# Reading the interface between a minibinder and a spider mite glutathione transferase

A phenylalanine sits on a loop of this target, a glutathione transferase from spider mites (Tetranychidae), and the helices of an 82-residue minibinder gather around its ring.

Target sequence: MAPVIGYWKLRALVEPIILTLEQAKVSYDIRGYNLGDAPDFDKSDWLNEKNNLGLDYPNLPYYLDGDLKITQTLAILRYLARKHDLGPKDEQETIRSDMVEQGAYEVLLALFRAWYAFSDEQFKLNLTQLVPYLVEKLVHTENVLGANKFILGDRVTYVDFLLYSTLDYIRLFKPSLMDPHENLKSYLDRIEALPEIDKYLKSEGYSRFPITGTMAKWGNVKSHEPY

Starting binder sequence: GEPSPYAQLMQLLADAFEKFSPEEQVRFSSLLFPGAEPDDDPAPNAFAEISLDLFDMASESDEEVAAYLERARREIEEAFAQ

Folding the sequences together gives this model.
């Protein structure tokens, strides 16, 4: 039986999991849940199954692999990294991998918190704070990458896919933020040029949008103009 | 139909946000980002804590969001009373 990923029919937290599986050449199925439009934001497609899947911590995304049932995005990513040899191999790599994982995930969540605004007014104000925050974090990220091809050197690992998704969402949101960061732009190109990643990005299973749920103020539709 | 508990939470926050001055609204938005220092005033801090949960609440049941909504309403009212 192929493993199953469960998530909303959107990118958000599941994309780095998908990229990791694609790089590993894993055959997997997706259970995509429908999220309704305003004003209801109907979640019943997920909620009807949430407590019937045998999950210890019922949530999205989830990953089912035989008898193994995992939730929490980072727990899933770390499992896949160990199983498919896409993770750190020694203590020094583990320290660096853990640091980049947490840094990238913190930025990823900051994007969603800014985009999941409760009103148009709050959203506009959030963006005035988000932009300077991203300017700073892109500098930190570029310094951490340094002269490396990938975060852990010459081989790609799961933290590269987490970082790629975060940077791709930033680039889609406000591409001018990438202008001073030729090294990061080249890094994104290297990830996209990986044969299995290139194949996935050209497949019917990939869509640039939606990134976010129907209740969000940005990324929630099939096509968005940059900020 | 009646708005979902999530939509009601968004409206509660939107109504409360309009009570802040423009300067307070800027400070509130800055509190949503990692590393922000707490505000001296309790209302922006309480408001930011609730707003940080909106992404997580998007995947929670209507019962859980409704319970959260009731607590959020009380916390906001108490914060503005100070």
């Amino acid at each position: 039986m192929a493993p199953v990923i469960g998530y909303w029919k959107l990118r958000a937290l599941v994309e780095p999991i998908i990229l990791t599986l694609e790089q590993a050449k894993v055959s997997y199925d997706i259970r995509g849940y429908n999220l309704g439009d305003a004003p209801d934001f109907d979640k019943s497609d997920w909620l009807n199954e949430k407590n019937n899947l045998g999950l210890d911590y019922p949530n999205l995304p989830y990953y089912l692999d035989g008898d193994l049932k995992i939730t929490q995005t980072l727990a899933i990513l770390r499992y896949l990294a160990r199983k498919h040899d896409l993770g750190p191999k020694d203590e020094q790599e583990t320290i660096r991998s853990d640091m980049v994982e947490q840094g990238a995930y913190e930025v990823l969540l900051a994007l969603f918190r800014a985009w999941y605004a409760f009103s148009d007014e709050q959203f506009k104000l959030n963006l005035t704070q988000l932009v300077p925050y991203l300017v700073e974090k892109l500098v930190h990220t570029e310094n951490v990458l340094g002269a490396n091809k990938f975060i852990l050197g010459d081989r790609v690992t799961y933290v590269d896919f987490l970082l790629y998704s975060t940077l791709d969402y930033i680039r889609l949101f406000k591409p001018s933020l990438m202008d001073p960061h030729e090294n990061l732009k080249s890094y994104l190109d290297r990830i996209e040029a990986l044969p299995e990643i290139d194949k996935y990005l050209k497949s019917e299973g990939y869509s640039r949008f939606p990134i976010t749920g129907t209740m969000a103020k940005w990324g929630n539709v099939k096509s968005h103009e940059p900020y | 139909g009646e708005p979902s508990p999530y939509a009601q939470l968004m409206q509660l926050l939107a109504d409360a946000f309009e009570k802040f001055s423009p300067e307070e609204q800027v400070r509130f938005s800055s509190l949503l980002f990692p590393g922000a220092e707490p505000d001296d005033d309790p209302a922006p801090n309480a408001f930011a804590e609730i707003s940080l949960d909106l992404f997580d609440m998007a995947s929670e049941s209507d019962e859980e969001v409704a319970a959260y909504l009731e607590r959020a309403r009380r916390e906001i009212e108490e914060a503005f009373a100070q």

That phenylalanine is the target's F118. Around it, the binder also meets the target's A38–K43 loop and the helical stretch from E121 to Y133. Every structure here is a model, and every effect on binding is computed from those models rather than measured.

Each step compares a variant with the parent, meaning the best design so far. Mutations always refer to the binder.

## Step 1: A7→Y

With A7→Y, predicted binding is stronger. The alanine, in the binder's first helix, only grazes the target's P39 and F41, whereas tyrosine rests against both and reaches A38. Binder S4 also gains a hydrogen bond between its backbone and that of target P39. A broad ring suits proline and phenylalanine surfaces, and it probably fills space that a methyl group leaves empty. This variant becomes the parent.

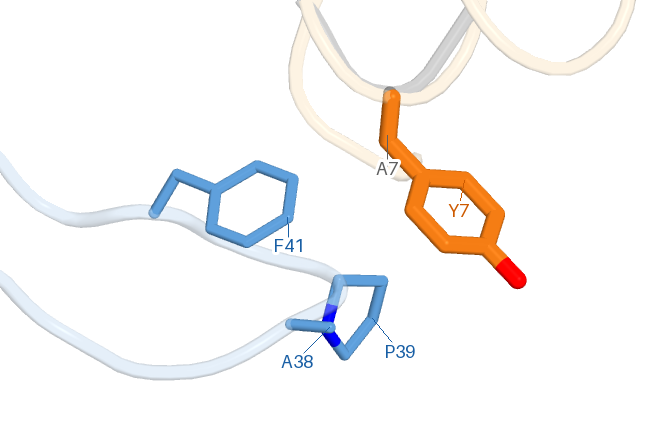
A7→Y, with the old side chain in gray, the new one in orange, and target residues A38, P39 and F41 in blue. Each close-up shows one of several predicted models, with close polar atoms joined by dashes; a bond that most other predictions lack is treated as absent in the text.

## Step 2: Y7→E

Y7→E is predicted to diminish binding. Glutamate keeps contact with target P39 but gives up A38 and F41, and binder S4 loses hydrogen bonds to the same loop. A narrow, charged side chain is likely a poor cover for this largely nonpolar patch. Y7 stays.

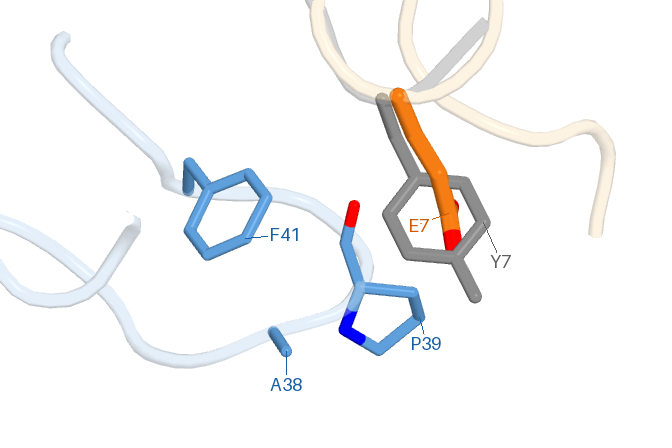
Y7→E beside target residues A38, P39 and F41.

## Step 3: E64→W

E64→W leaves predicted binding about the same. The glutamate, in the fourth helix, forms a salt bridge with target K50, while tryptophan finds no lasting partner. Binder F28 also parts from target Q122. The bridge seems dispensable, perhaps because binder E60 pairs with the same lysine. The parent is kept.

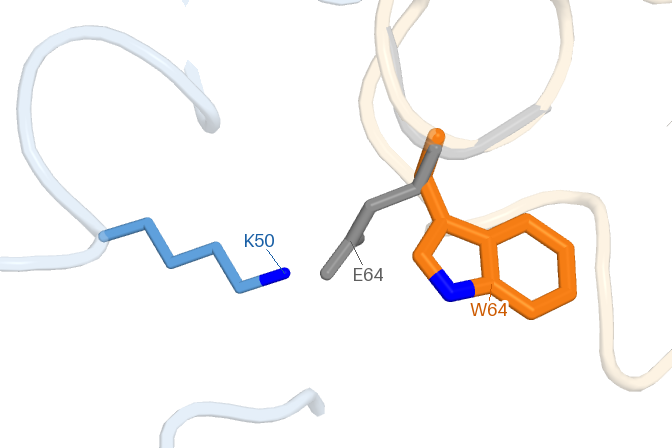
E64→W shown with target K50.

## Step 4: M10→K/L32→F

The pair M10→K/L32→F is computed to be roughly neutral. In the first helix, M10 lies against target F41 and F118. Lysine keeps F118 and hydrogen-bonds to the backbone of target M215, but leaves F41 and brings its positive charge near target K217.

In the second helix, L32 only brushes target Q122 and N126, whereas phenylalanine settles against R113 and Q122. Binder S51 also meets target F118. Gains and costs may cancel, and neither mutation is carried forward.

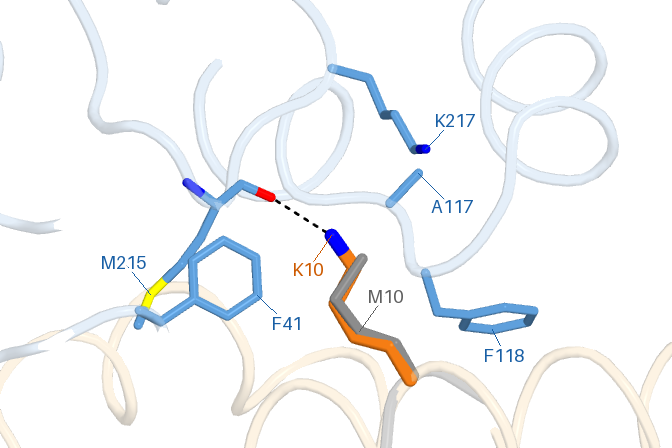
M10→K among target residues F41, A117, F118, M215 and K217.

## Step 5: M10→Q/E18→N

After M10→Q/E18→N, the modelled interaction is essentially unchanged. Glutamine preserves methionine's contacts with target F41 and F118 and adds a hydrogen bond to the M215 backbone. Further along the first helix, asparagine removes a negative charge near target E121 and makes no stable contact itself. Binder S51 gains contact with target F118 as binder F47 loses it. Chemistry that looks helpful thus brings no net predicted gain, and the parent stands.

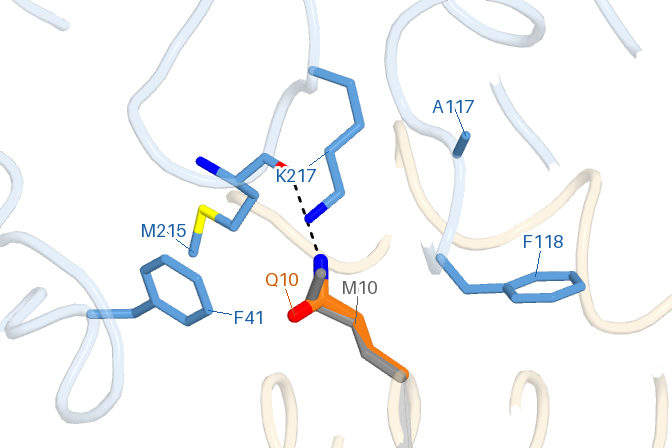
M10→Q with target residues F41, A117, F118, M215 and K217.

## Step 6: F55→Y

F55→Y makes little difference to predicted binding. From the third helix, phenylalanine touches the target's L13, F112 and Y116, and tyrosine retains the aromatic partners F112 and Y116. Hydrogen bonds from binder S4 to target D40 and from binder S59 to target W8 also disappear. Keeping the ring against its aromatic neighbors may be what matters most. F55 remains in the parent.

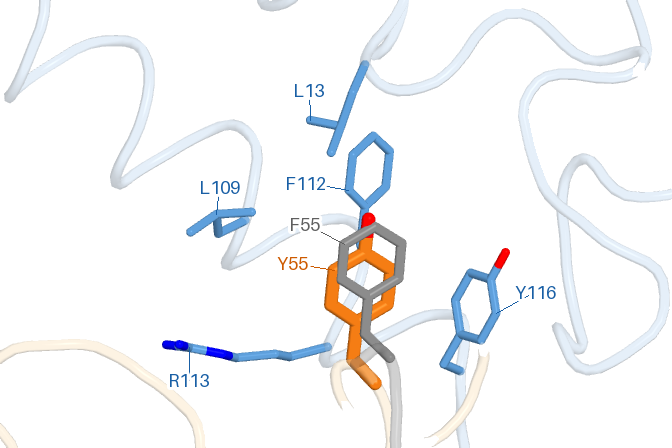
F55→Y next to target residues L13, L109, F112, R113 and Y116.

## Step 7: S59→M

With S59→M, the modelled interface deteriorates sharply. Serine, at the end of the third helix, hydrogen-bonds to target W8. Methionine presses against that tryptophan instead, and the binder shifts position. New contacts form, including a salt bridge from binder D62 to target K43, but binder F28 and S29 lose their packing against target F118, Q122 and L125.

Step 6 loses the same hydrogen bond without a clear penalty, so the added bulk is the likelier cause. The mutation is dropped.

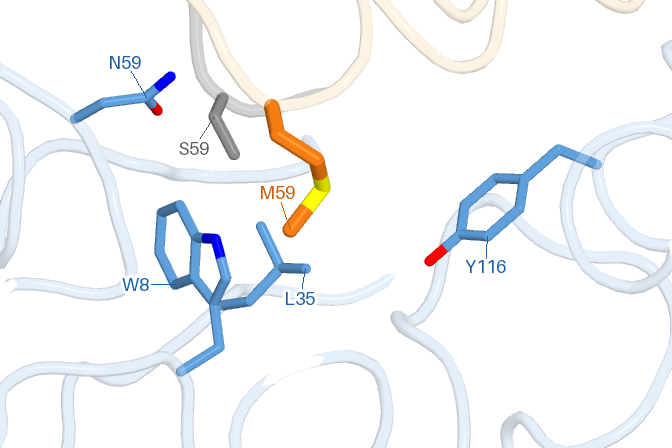
S59→M near target residues W8, L35, N59 and Y116.

## Step 8: F28→L

Predicted binding holds about level with F28→L. The second-helix phenylalanine touches target F118 and Q122, and the smaller leucine keeps no consistent hold on either. These contacts apparently contribute little, a reminder that a visible contact need not be an important one. The parent retains F28.

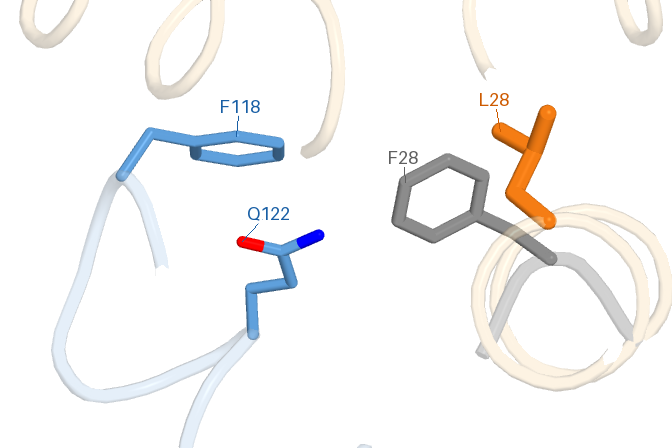
F28→L alongside target residues F118 and Q122.

## Step 9: F33→M

F33→M is predicted to boost binding. In the loop after the second helix, phenylalanine contacts target A114, Q129, L130 and Y133. Methionine lets go of A114 but keeps the rest, and neighboring binder P34 now reaches target A110. A flexible chain may let the loop seat more comfortably than a rigid ring does. This variant is the new parent, carrying Y7 and M33.

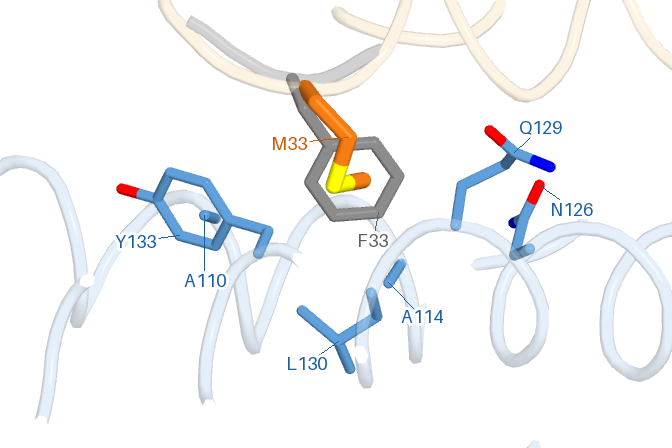
F33→M amid target residues A110, A114, N126, Q129, L130 and Y133.

## Step 10: S61→M

S61→M is computed to be strongly unfavorable. Serine, in the loop after the third helix, tucks against target L47, while methionine has no settled contact. Binder A58 loses its backbone hydrogen bond to target K43, and binder F47 leaves target F118. The longer side chain plausibly disturbs a turn that suits a small residue. S61 is kept.

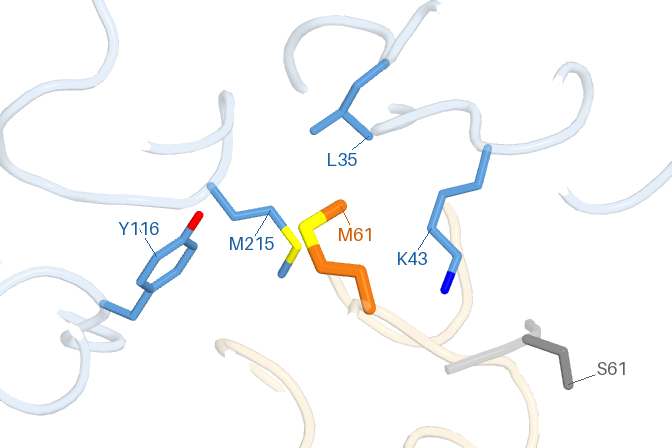
S61→M, with the old binder laid onto the new pose, beside target residues L35, K43, Y116 and M215.

## Step 11: M33→L

M33→L has no appreciable effect on the modelled interaction. Like methionine, leucine lies against target Q129, L130 and Y133, and binder S29 gains packing with target N126. Together with step 9, this suggests that the spot suits an aliphatic side chain and has no special need for sulfur. The parent keeps M33.

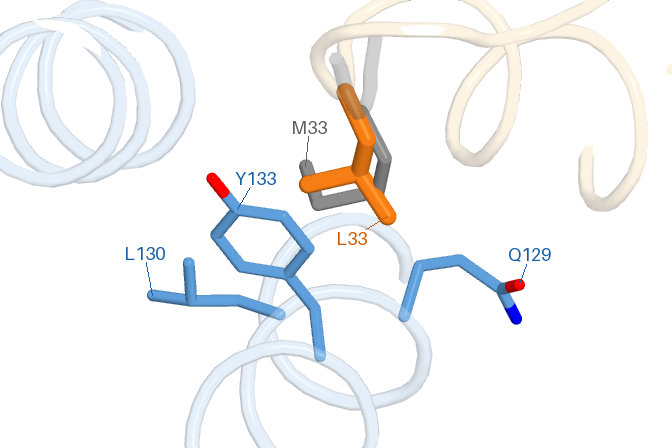
M33→L against target residues Q129, L130 and Y133.

## Step 12: F55→M/V65→F

With F55→M/V65→F, predicted binding is much weaker. Methionine keeps target F112 and Y116 but trades the target's L13 for R113. In the fourth helix, valine skims target K43, and phenylalanine finds no regular partner.

The third helix also loses its contact from L54 to target F118 and its hydrogen bonds from M57 to target K43 and from S59 to target W8. Removing the ring at position 55 may unsettle this helix, although the bulk at 65 could also be responsible. Both mutations are discarded.

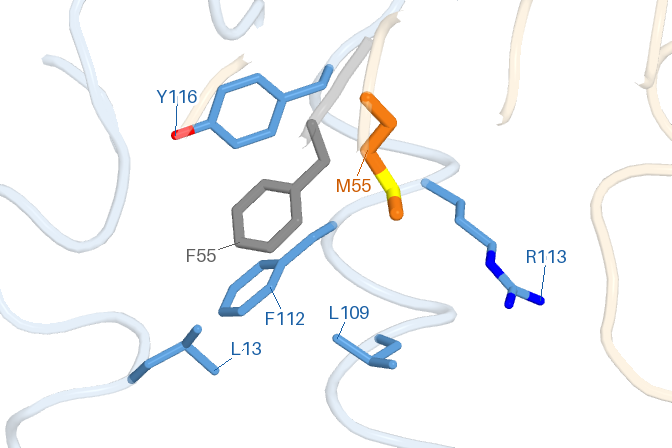
F55→M with target residues L13, L109, F112, R113 and Y116.

## Step 13: Y7→D/L13→A

The modelled interaction gets far weaker with Y7→D/L13→A. Where tyrosine covers target A38, P39 and F41, aspartate scarcely reaches P39 and F41. Alanine at binder position 13, also in the first helix, still touches target F118, though it offers less surface than leucine. The result agrees with step 2, but the cost cannot be divided between the mutations. The parent is unchanged.

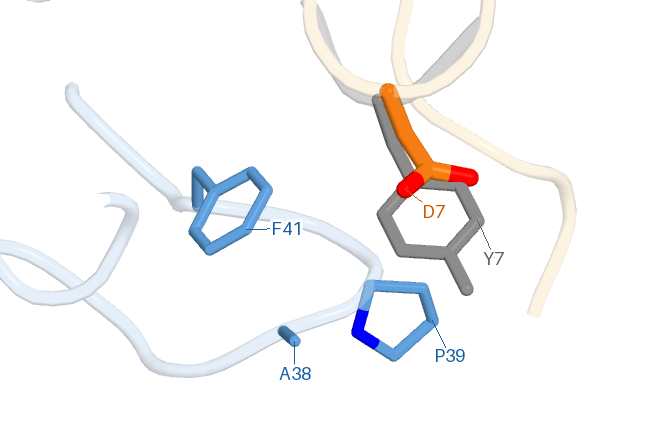
Y7→D by target residues A38, P39 and F41.

## Step 14: S30→R/F47→V

With S30→R/F47→V, the modelled interface improves. Arginine in the second helix lies against target Q129, as serine does. Valine in the third helix gives up phenylalanine's contact with target F118, and binder S29 loses its hydrogen bond to target N126. These contacts do not explain the gain, and neither mutation is tested alone. Both pass into the new parent.

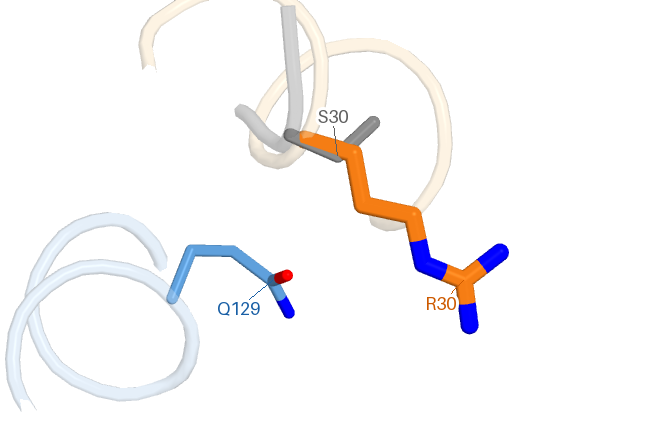
S30→R next to target Q129.

## Step 15: F17→I/D56→N

F17→I/D56→N is predicted to diminish binding greatly. From the first helix, F17 spans target F118, E121, Q122 and L125, while isoleucine reaches only F118. In the third helix, asparagine loses aspartate's faint contact with target R113. Binder E18 no longer sits near the like charge of target E121, but any relief is outweighed. The missing ring is the likelier cause, though no variant isolates it. Neither mutation is kept.

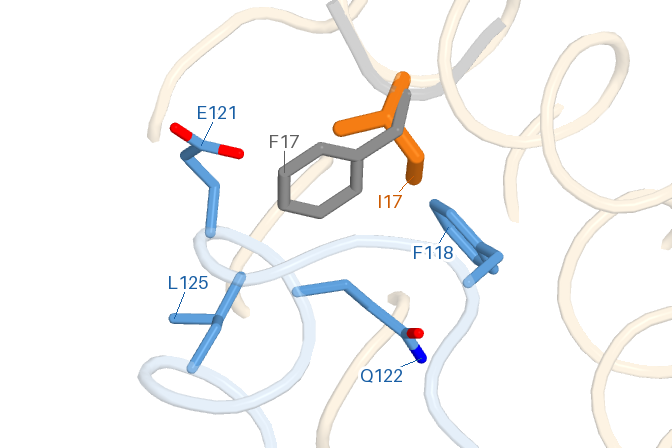
F17→I facing target residues F118, E121, Q122 and L125.

## Step 16: L54→A

L54→A is computed to be highly unfavorable. Leucine reaches from the third helix to target F118, and alanine falls short. Binder F55 also loses the target's L13, and binder M57 loses its backbone hydrogen bond to target K43. New hydrogen bonds from binder S29 and S59 to target N126 and N59, respectively, do not compensate. Leucine probably both covers the target's ring and braces its own helix, and it stays.

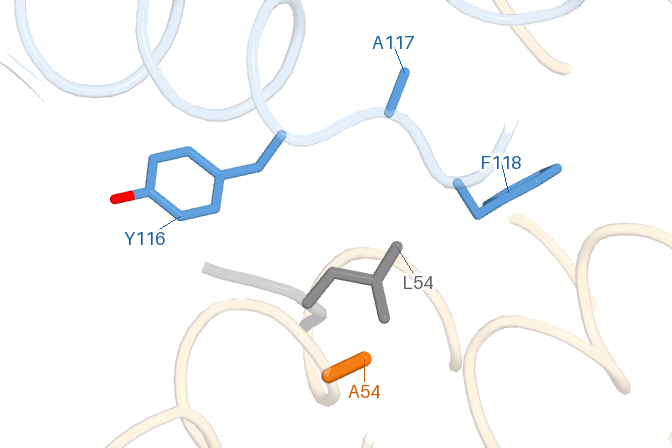
L54→A near target residues Y116, A117 and F118.

## The resulting design

The best variant in the series is the one from step 14, which carries A7→Y/S30→R/F33→M/F47→V. Its predicted binding is much stronger than that of the starting design, and its interface is modelled with confidence.

Final binder sequence: GEPSPYYQLMQLLADAFEKFSPEEQVRFSRLLMPGAEPDDDPAPNAVAEISLDLFDMASESDEEVAAYLERARREIEEAFAQ

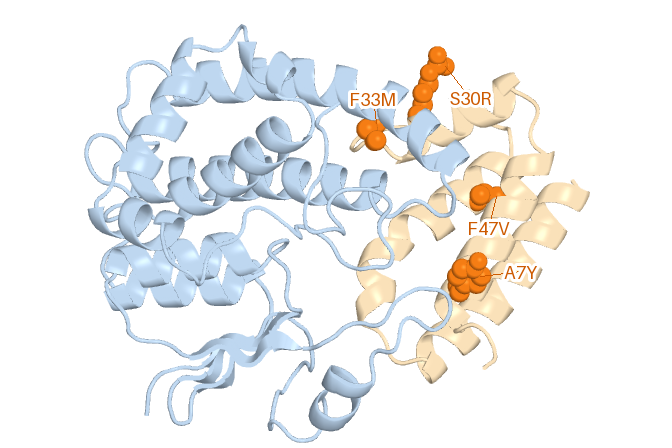
The whole final complex, with the target in pale blue, the binder in pale orange, and side chains that differ from the start as orange spheres.

## What this target wants from a binder

The predictions favor nonpolar cover around target F118, supplied by leucine at binder position 54 and probably by an aromatic ring at 17. They favor tyrosine at binder position 7, against target A38, P39 and F41, and methionine or leucine at 33, against target Q129, L130 and Y133. At binder position 55, either phenylalanine or tyrosine serves against target F112 and Y116. Binder R30 and V47 are favored as a pair, for reasons that remain unclear.

Binder positions 28 and 64 tolerate the replacements tried, as do 10, 18 and 32 within paired mutations. The models disfavor an acidic residue at 7, a shortened side chain at 54, and the bulk of methionine at 59 or 61, where a small serine is predicted to fit much better.